Mutational analysis of a minibinder against a Synechococcus response regulator

A glycine on the face of a helix left a gap among the larger side chains of the binding site on the target, a response regulator transcription factor from an unclassified Synechococcus. Mostly nonpolar residues surrounded it, with polar and charged ones farther out.

Target sequence: MTPSLLKLLLIEDDQAYSLGIETFLHRQAFVEDVRTTADGERALELLAEAPVDVVILDIGLPGLGGMEVCRRIVSGFGLPVLILTSQDDVSWVGRLWEMGASGYLHKAVALDHLEVALRSLSQGASWWDTTATSALRERNQGLQQLKANVTALPPLTRREGDVLVCLADGLTNNEIAAHLGITSGTVRIYLQTIFQKLGVTNRTQAVLRYLGRSEEGVRV

Starting binder, a helical protein of 85 residues: SEESERREAARLFFELFLEELEKALERFREFKERFGFDYTEEDFLAEIRERLKEAEEEAGEPLGIDRLEEVFEEAIEDLERRFGR

Predicted structure:
Amino acid sequence: MTPSLLKLLLIEDDQAYSLGIETFLHRQAFVEDVRTTADGERALELLAEAPVDVVILDIGLPGLGGMEVCRRIVSGFGLPVLILTSQDDVSWVGRLWEMGASGYLHKAVALDHLEVALRSLSQGASWWDTTATSALRERNQGLQQLKANVTALPPLTRREGDVLVCLADGLTNNEIAAHLGITSGTVRIYLQTIFQKLGVTNRTQAVLRYLGRSEEGVRV
Amino acid sequence: SEESERREAARLFFELFLEELEKALERFREFKERFGFDYTEEDFLAEIRERLKEAEEEAGEPLGIDRLEEVFEEAIEDLERRFGR
């Protein structure tokens, strides 16, 4: 059976680049239609009006910002999002992954990979370039080390361990509460128990104990 | 391979497209600075988009680079007629 042609939404605020990519995509046999917008809120309106198979999103949008637009598209429409970026800094790749982005493609090599990436995403697969997958691998290795550090501590319950991992990841009490589906008051109760079990008196000490770090460079 | 060569040709076309479009935008910016009219770069790009769409419909096929250059030149000439001396 011949694959269905794709309906695409391109979200890009550089209007010259947007026109270039739109023109390129219209020439591709796998593309049925390309709609474009420079505005994240307008993108959400367009998605509500008509079906789209894949969204191409430049992370550098003004206004709502590309991260928030990605989150809303994934959570609100369940559509695959391909991040298309000129950024070399991969520090935000982990957040895009956690928000549910389906792919990542640097603009410098976009024309070599765009067809494969878009087709992959339309079929429920993902497409992340080597730089992005390396960043994700390093992030995962760091998280595994943090979980191993929790196992070496005095016995904490599973929920106490979950709270401590979130604390070490830099989340506020409200963010921990949202992440774990509990109240911030309940988080404070968990933290009091954790401090008592670890023999520490504050958040900083708990995180240092969790990381297995010396207190030499940090006042308790 | 033929597929690899097709992708290289498409990349080259895209690069030439952006180069010619940027030249047109530079001419627009210089003209706008000189004559100080209210028509924006965004309006100009929308005009080019419509002209490209119309030209492709008339041709019944994707435009070659020479025809794209003609479209950009026509847009600039119309701008000069509407807002120039």
């Amino acid at each position: 059976m011949t694959p269905s042609l794709l309906k695409l939404l391109l979200i890009e605020d550089d209007q010259a680049y947007s026109l270039g990519i739109e023109t390129f995509l219209h020439r591709q046999a796998f593309v049925e239609d390309v709609r474009t917008t420079a505005d994240g809120e307008r993108a959400l309106e367009l998605l509500a009006e008509a079906p789209v198979d894949v969204v191409i999103l430049d992370i550098g949008l003004p206004g709502l910002g590309g991260m928030e637009v990605c989150r809303r598209i994934v959570s609100g429409f369940g559509l695959p999002v391909l991040i298309l970026t000129s950024q070399d800094d991969v520090s935000w790749v982990g957040r895009l992954w956690e928000m549910g982005a389906s792919g990542y493609l640097h603009k410098a090599v976009a024309l070599d990979h765009l067809e494969v990436a878009l087709r992959s995403l339309s079929q429920g697969a993902s497409w992340w370039d080597t730089t992005a997958t390396s960043a994700l691998r390093e992030r995962n290795q760091g998280l595994q080390q943090l979980k191993a550090n929790v196992t070496a501590l005095p016995p904490l319950t599973r929920r106490e361990g979950d709270v401590l991992v979130c604390l070490a990841d830099g989340l506020t009490n409200n963010e921990i509460a949202a992440h774990l589906g509990i109240t911030s008051g309940t988080v404070r109760i968990y933290l009091q128990t954790i401090f008592q079990k670890l023999g520490v008196t504050n958040r900083t000490q708990a995180v240092l104990r969790y990381l297995g770090r010396s207190e030499e460079g940090v006042r308790v | 391979s033929e597929e690899s060569e097709r992708r290289e040709a498409a990349r080259l076309f895209f690069e030439l497209f952006l180069e010619e479009l940027e030249k047109a935008l530079e001419r627009f910016r210089e003209f706008k600075e000189r004559f100080g009219f209210d028509y924006t770069e965004e309006d100009f790009l929308a005009e080019i988009r419509e002209r490209l769409k119309e030209a492709e419909e008339e041709a019944g096929e994707p435009l070659g680079i020479d025809r794209l250059e003609e479209v950009f030149e026509e847009a600039i000439e119309d701008l000069e007629r509407r807002f120039g001396r």

Every structure and every effect on binding described here was computed, and none was measured. Each mutant was made from the running best, initially the starting binder, and compared with it.

F14L/L21V shortened two side chains on the binder's first helix. Phe14 had rested against target Gly20, Ile21, Phe24 and Leu111, and Leu21 against target Ala16. Predicted binding was weaker, and the mutant was dropped. Leu14 retained only target Gly20 and Leu111, while Val21 touched target Ala16 and Leu19. Leucine probably filled the space over the glycine less fully than the ring had, although its effect was not isolated.

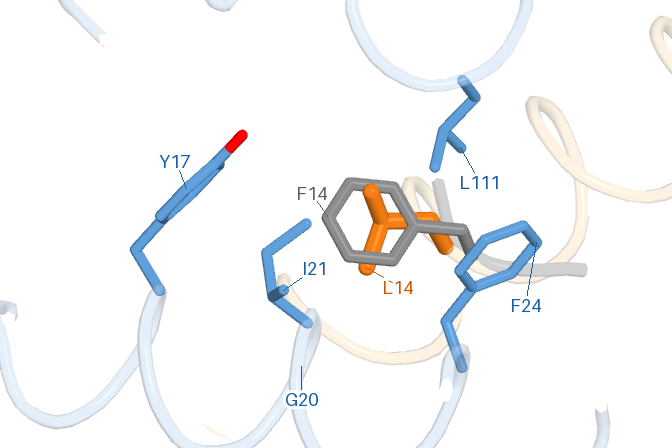
F14L beside target Gly20, Ile21, Phe24 and Leu111, with the old side chain gray, the new one orange and target residues blue. Dashes in these pictures mark polar contacts in a single prediction; some don't hold up in repeat predictions, and the text doesn't count them.

L52I/E56R altered the second helix, where binder Leu52 touched target Leu19 and binder Glu56 formed a salt bridge with target Arg27. This mutant was a better predicted binder and became the running best. Ile52 stayed on target Leu19, while Arg56 lay against target His26 and hydrogen-bonded to it. Binder Ala10 and Ile48 also gained contact with target Phe24 and Leu19, respectively. Together these gains apparently outweighed the lost salt bridge.

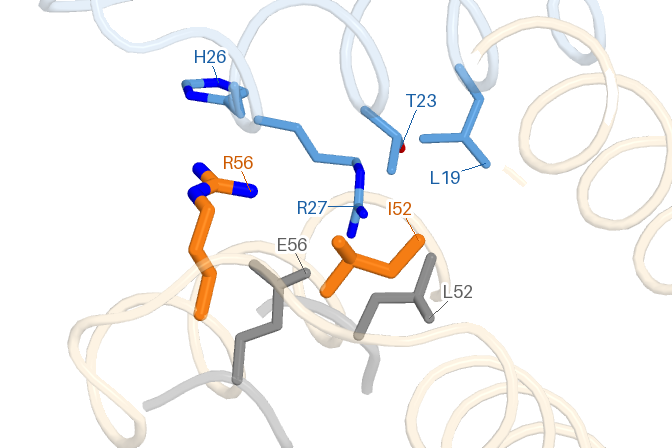
L52I/E56R with target Leu19, Thr23, His26 and Arg27.

E42S/A46E replaced binder Glu42, which grazed target Gln15, and Ala46, which had no consistent partner. The pair was expected to enhance affinity and was carried forward. Both new residues hydrogen-bonded to target Gln15, with Ser42 adding a backbone hydrogen bond. A hydroxyl and a carboxylate both suit a glutamine amide, which may have helped, but this did not establish that the bonds were needed.

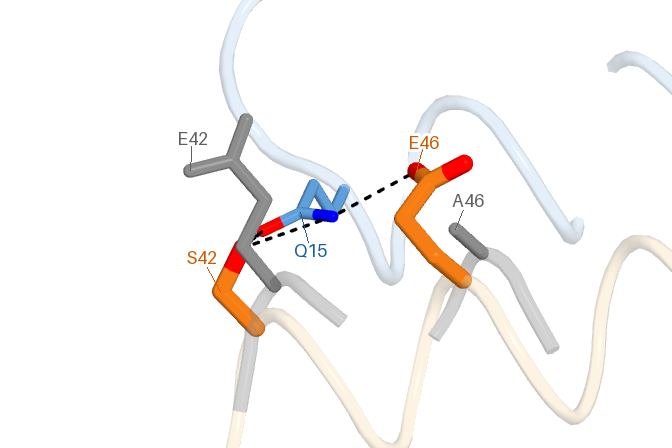
E42S/A46E with target Gln15.

F13Y/R49Y introduced two tyrosines. Binder Phe13 had leaned on target Thr23 and Arg27, while binder Arg49 had hydrogen-bonded to target Ser18, covered Leu19 and paired with Glu22. The mutant was predicted to bind far more weakly and was discarded. It could not be placed reliably on the target, so its contacts were unknown. Loss of the arginine's charge and reach was a plausible cause, though the hydroxyl at position 13 may have contributed.

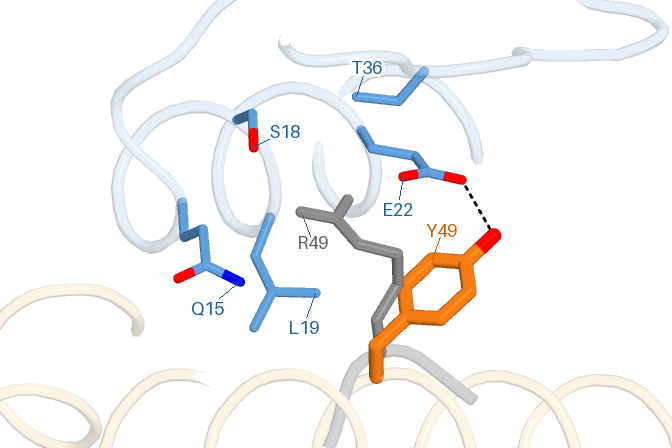
R49Y with target Ser18, Leu19 and Glu22.

F13W/S42N enlarged the binder's ring beside target Thr23 and Arg27 and replaced the serine bonded to target Gln15. Predicted binding was essentially unchanged, so the running best stood. Trp13 kept the old contacts and added target Phe24, whereas Asn42 only brushed target Gln15 and binder Glu46 lost its bond to that residue. Either the gain offset the losses or neither mattered much.

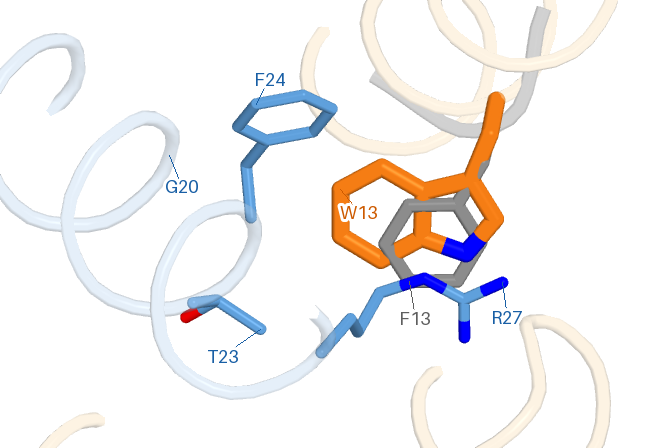
F13W with target Thr23, Phe24 and Arg27.

F14Q/S42T changed binder Phe14, then in contact with target Tyr17, Gly20, Ile21 and Leu111, along with Ser42, the partner of target Gln15. The result was a poorer predicted binder and was not kept. Gln14 hydrogen-bonded to the backbone of target Gly20 but retained packing only with Leu111, and Thr42 scarcely reached target Gln15. Other first-helix contacts were lost, although binder Arg49 gained a bond to target Gln15. A polar amide was probably a poor substitute for a ring in this nonpolar patch.

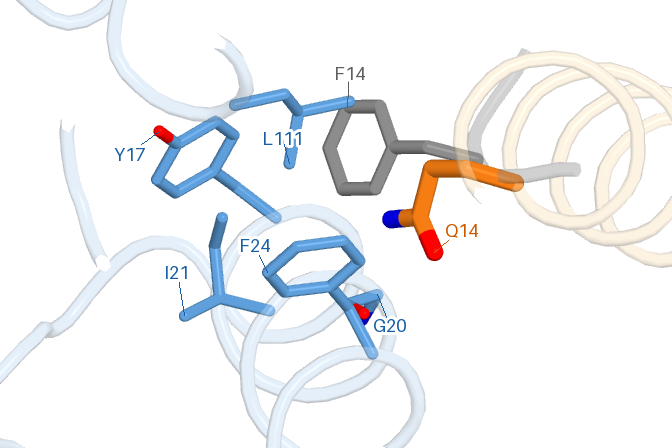
F14Q with target Tyr17, Gly20, Ile21 and Leu111.

A10E put an acidic side chain in place of a binder alanine that touched target Phe24. Predicted binding was stronger, and the mutation joined the running best. Glu10 formed a salt bridge with target Arg27 and a hydrogen bond with target Gln28, while binder Arg7 lost contact with target Asp112. The likely benefit was a negative partner for target Arg27, whose earlier salt bridge had disappeared with E56R.

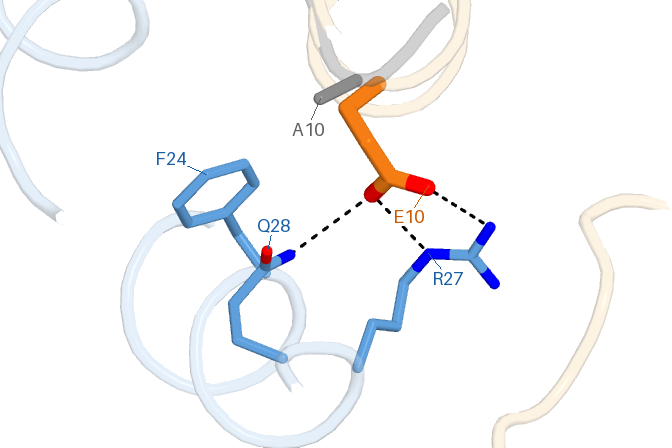
A10E with target Phe24, Arg27 and Gln28.

L18M/E22Q exchanged binder Leu18, in marginal contact with target Ala16 and Gly20, and binder Glu22, which had no regular contact. The mutant was predicted to bind more tightly, and both mutations were retained. Met18 settled against target Ala16, while Gln22 remained outside the interface. Flexible methionine may have fitted the small alanine better than branched leucine did, but removal of a negative charge could also have helped.

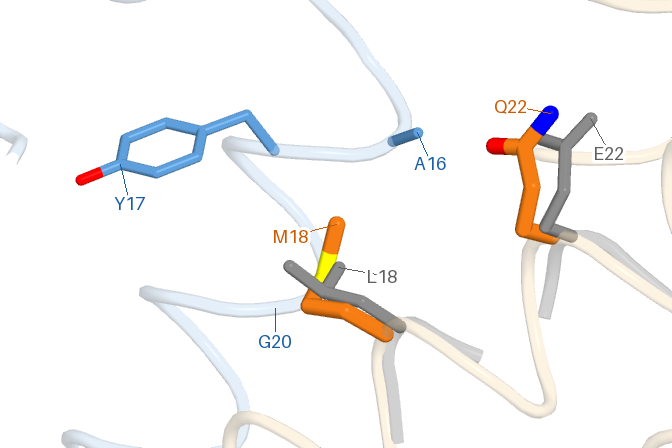
L18M/E22Q with target Ala16, Tyr17 and Gly20.

F14D/L21A replaced the binder's ring over target Gly20 and its neighbors with aspartate, and trimmed the leucine touching target Ala16 and Leu19. These mutations were expected to reduce affinity greatly and were rejected. No dependable arrangement of the complex emerged. Burying a charge among nonpolar residues would be costly, and the shorter side chain at position 21 probably compounded the loss.

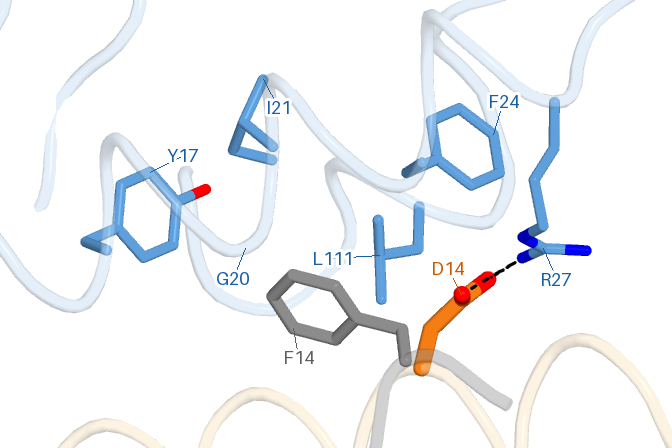
F14D with target Tyr17, Gly20, Ile21, Phe24 and Leu111.

M18W/I48F placed aromatic rings at binder positions that touched target Ala16 and Leu19, respectively. Predicted binding was weaker, leaving the running best in place. Both contacts persisted, and Trp18 also reached target Tyr17. However, binder Glu10 lost its bond to target Gln28, and binder Phe13 and Phe14 lost target Thr23 and Tyr17, respectively. The added bulk may have nudged the first helix out of position.

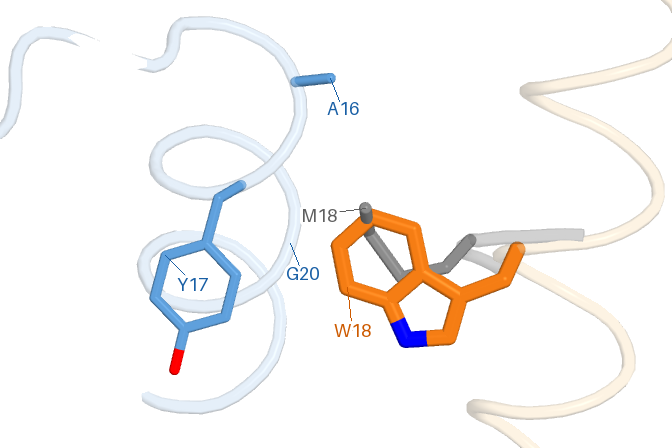
M18W with target Ala16, Tyr17 and Gly20.

E10Q/L21A neutralized binder Glu10, which engaged target Phe24, Arg27 and Gln28, and shortened binder Leu21, which lay against target Ala16 and Leu19. This mutant was a poorer predicted binder and was set aside. Gln10 kept target Phe24 and Gln28 but lacked the salt bridge, and Ala21 no longer held contact with the target. Either loss could have accounted for the decline.

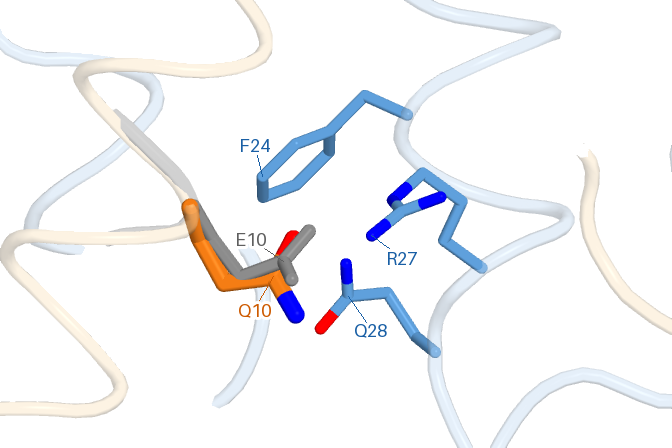
E10Q with target Phe24, Arg27 and Gln28.

R6M removed a binder arginine that hydrogen-bonded to target Gln28 and paired with target Glu115. The mutation was expected to leave affinity about the same and was not adopted. Met6 found no lasting partner, so the arginine's interactions appeared dispensable, perhaps because water competes well for polar groups at the edge of an interface.

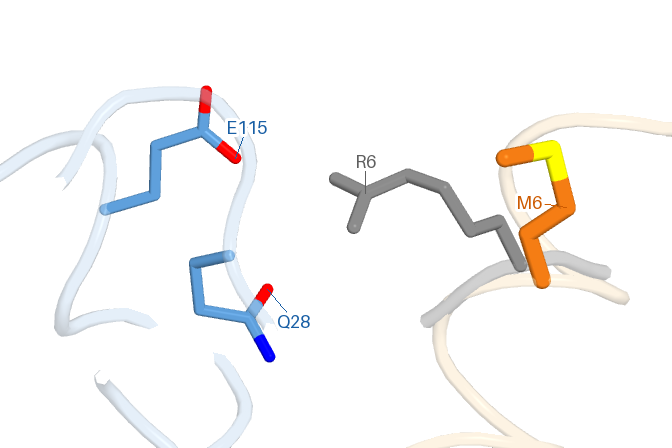
R6M with target Gln28 and Glu115.

R49L/I52M changed two binder residues on target Leu19, of which Arg49 also bonded to target Ser18 and Glu22. Predicted binding was much weaker, and neither mutation was kept. Both new residues still touched target Leu19, and Met52 added target Thr23, but the arginine's polar bonds vanished and binder Leu45 lost target Ala16. This suggested that nonpolar contact alone was insufficient at position 49, although I52M was not tested separately.

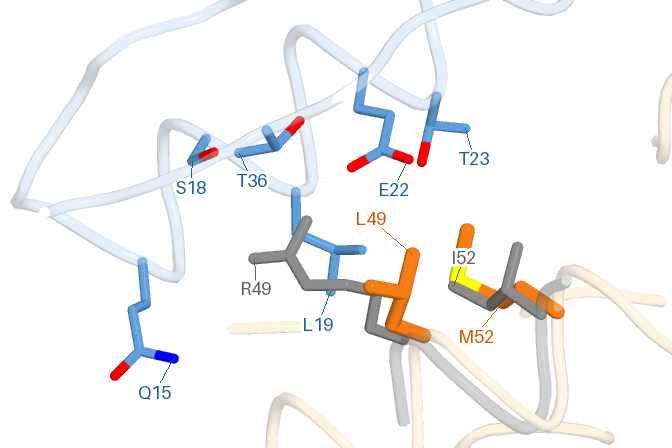
R49L/I52M with target Ser18, Leu19, Glu22 and Thr23.

M18F/L45V altered binder Met18, next to target Ala16, and binder Leu45, next to target Gln15 and Ala16. It was a far poorer predicted binder and was dropped. Phe18 moved to target Gly20 and Val45 touched target Gln15 and Leu19, so neither covered the alanine. Binder Phe13 and Phe14 again lost target Thr23 and Tyr17. The resemblance to M18W/I48F hinted that a ring at position 18 disturbed its neighbors, though the shorter valine may have shared responsibility.

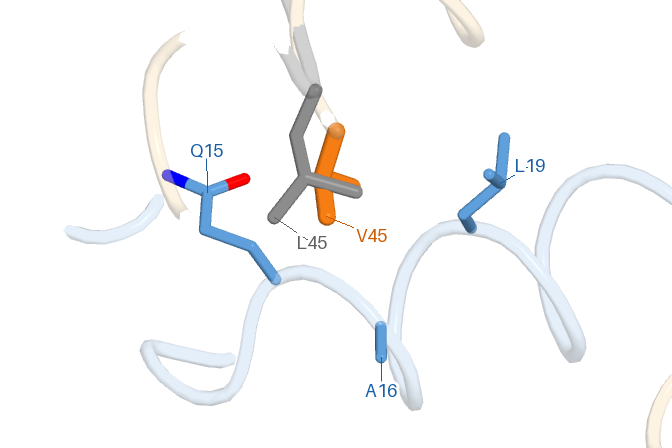
L45V with target Gln15, Ala16 and Leu19.

F14G/R49I removed the binder's ring from the patch around target Gly20 and replaced the arginine spanning target Ser18, Leu19 and Glu22. The mutant was predicted to bind much more weakly and was discarded. Its position on the target was too uncertain to reveal contacts, but the outcome agreed with every earlier mutant involving either position.

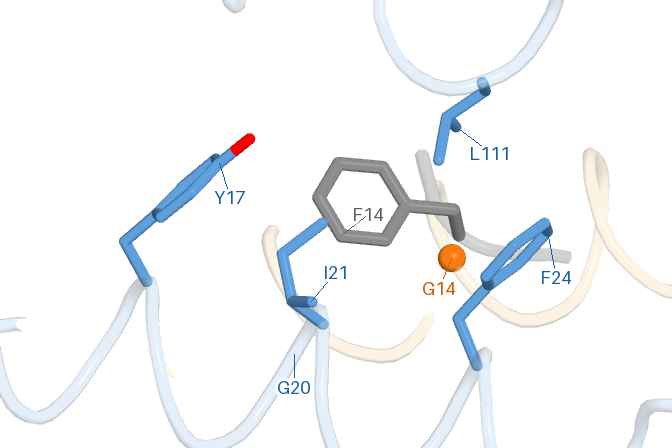
F14G laid onto the earlier design's pose, with target Tyr17, Gly20, Ile21, Phe24 and Leu111.

G64D/L79V changed binder Gly64, a loop residue that skimmed target Arg27, and Leu79, which lay outside the interface on the third helix. Predicted binding hardly differed, and the running best was retained. Asp64 stayed at the fringe of target Arg27 and Val79 remained uninvolved, while binder Ser42 regained a backbone hydrogen bond to target Gln15. The new carboxylate was presumably too poorly placed to form a salt bridge.

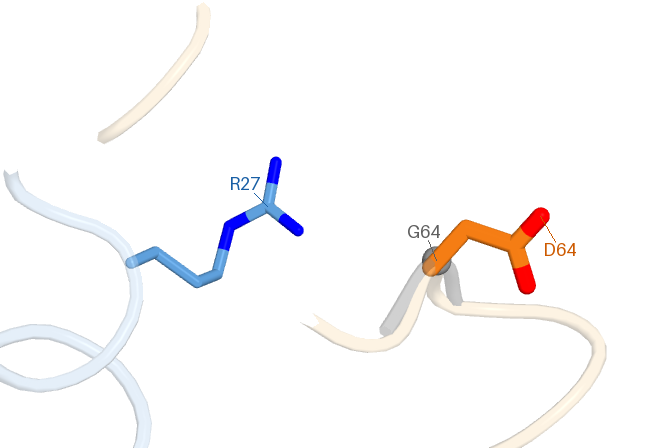
G64D with target Arg27.

The best design overall carried A10E/L18M/E22Q/E42S/A46E/L52I/E56R. It was a far better predicted binder than the starting design, and its interface was modelled with confidence.

Final sequence: SEESERREAERLFFELFMEELQKALERFREFKERFGFDYTESDFLEEIRERIKEAREEAGEPLGIDRLEEVFEEAIEDLERRFGR

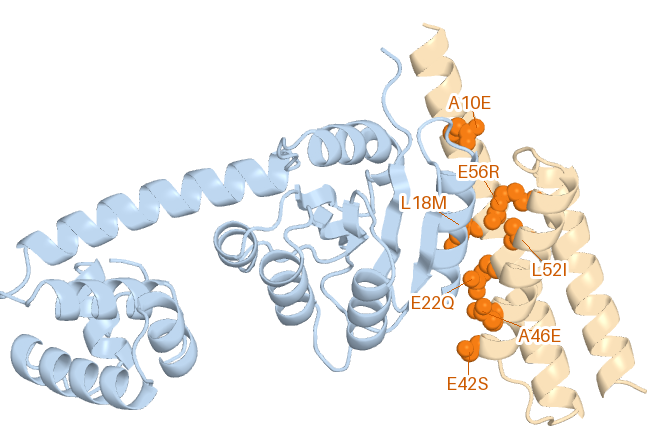
The final complex, with the target pale blue, the binder pale orange and side chains that differ from the start as orange spheres.

The predictions favored a nonpolar core centered on binder Phe14, whose ring covered target Gly20 and reached Tyr17, Ile21, Phe24 and Leu111. Beside it, binder Phe13 and the unmutated Phe17 lay on target Thr23, and tryptophan appeared tolerable at position 13. Flexible or aliphatic side chains suited the rest of the core, with binder Met18, Leu21 and Leu45 around target Ala16, and binder Ile48 and Ile52 on target Leu19.

Around that core, the predictions favored complementary polar groups: glutamate at binder position 10 for target Arg27 and Gln28, arginine at 49 for target Ser18 and Glu22, and arginine at 56 for target His26. Serine at 42 suited target Gln15, with less certain value. Only the gain from A10E was isolated, and the other preferences rested on paired mutations or modelled contacts. On that evidence, the binder changes to avoid were smaller or polar residues at 14, loss of arginine at 49, aromatic rings at 18, and shorter side chains at 21 or 45.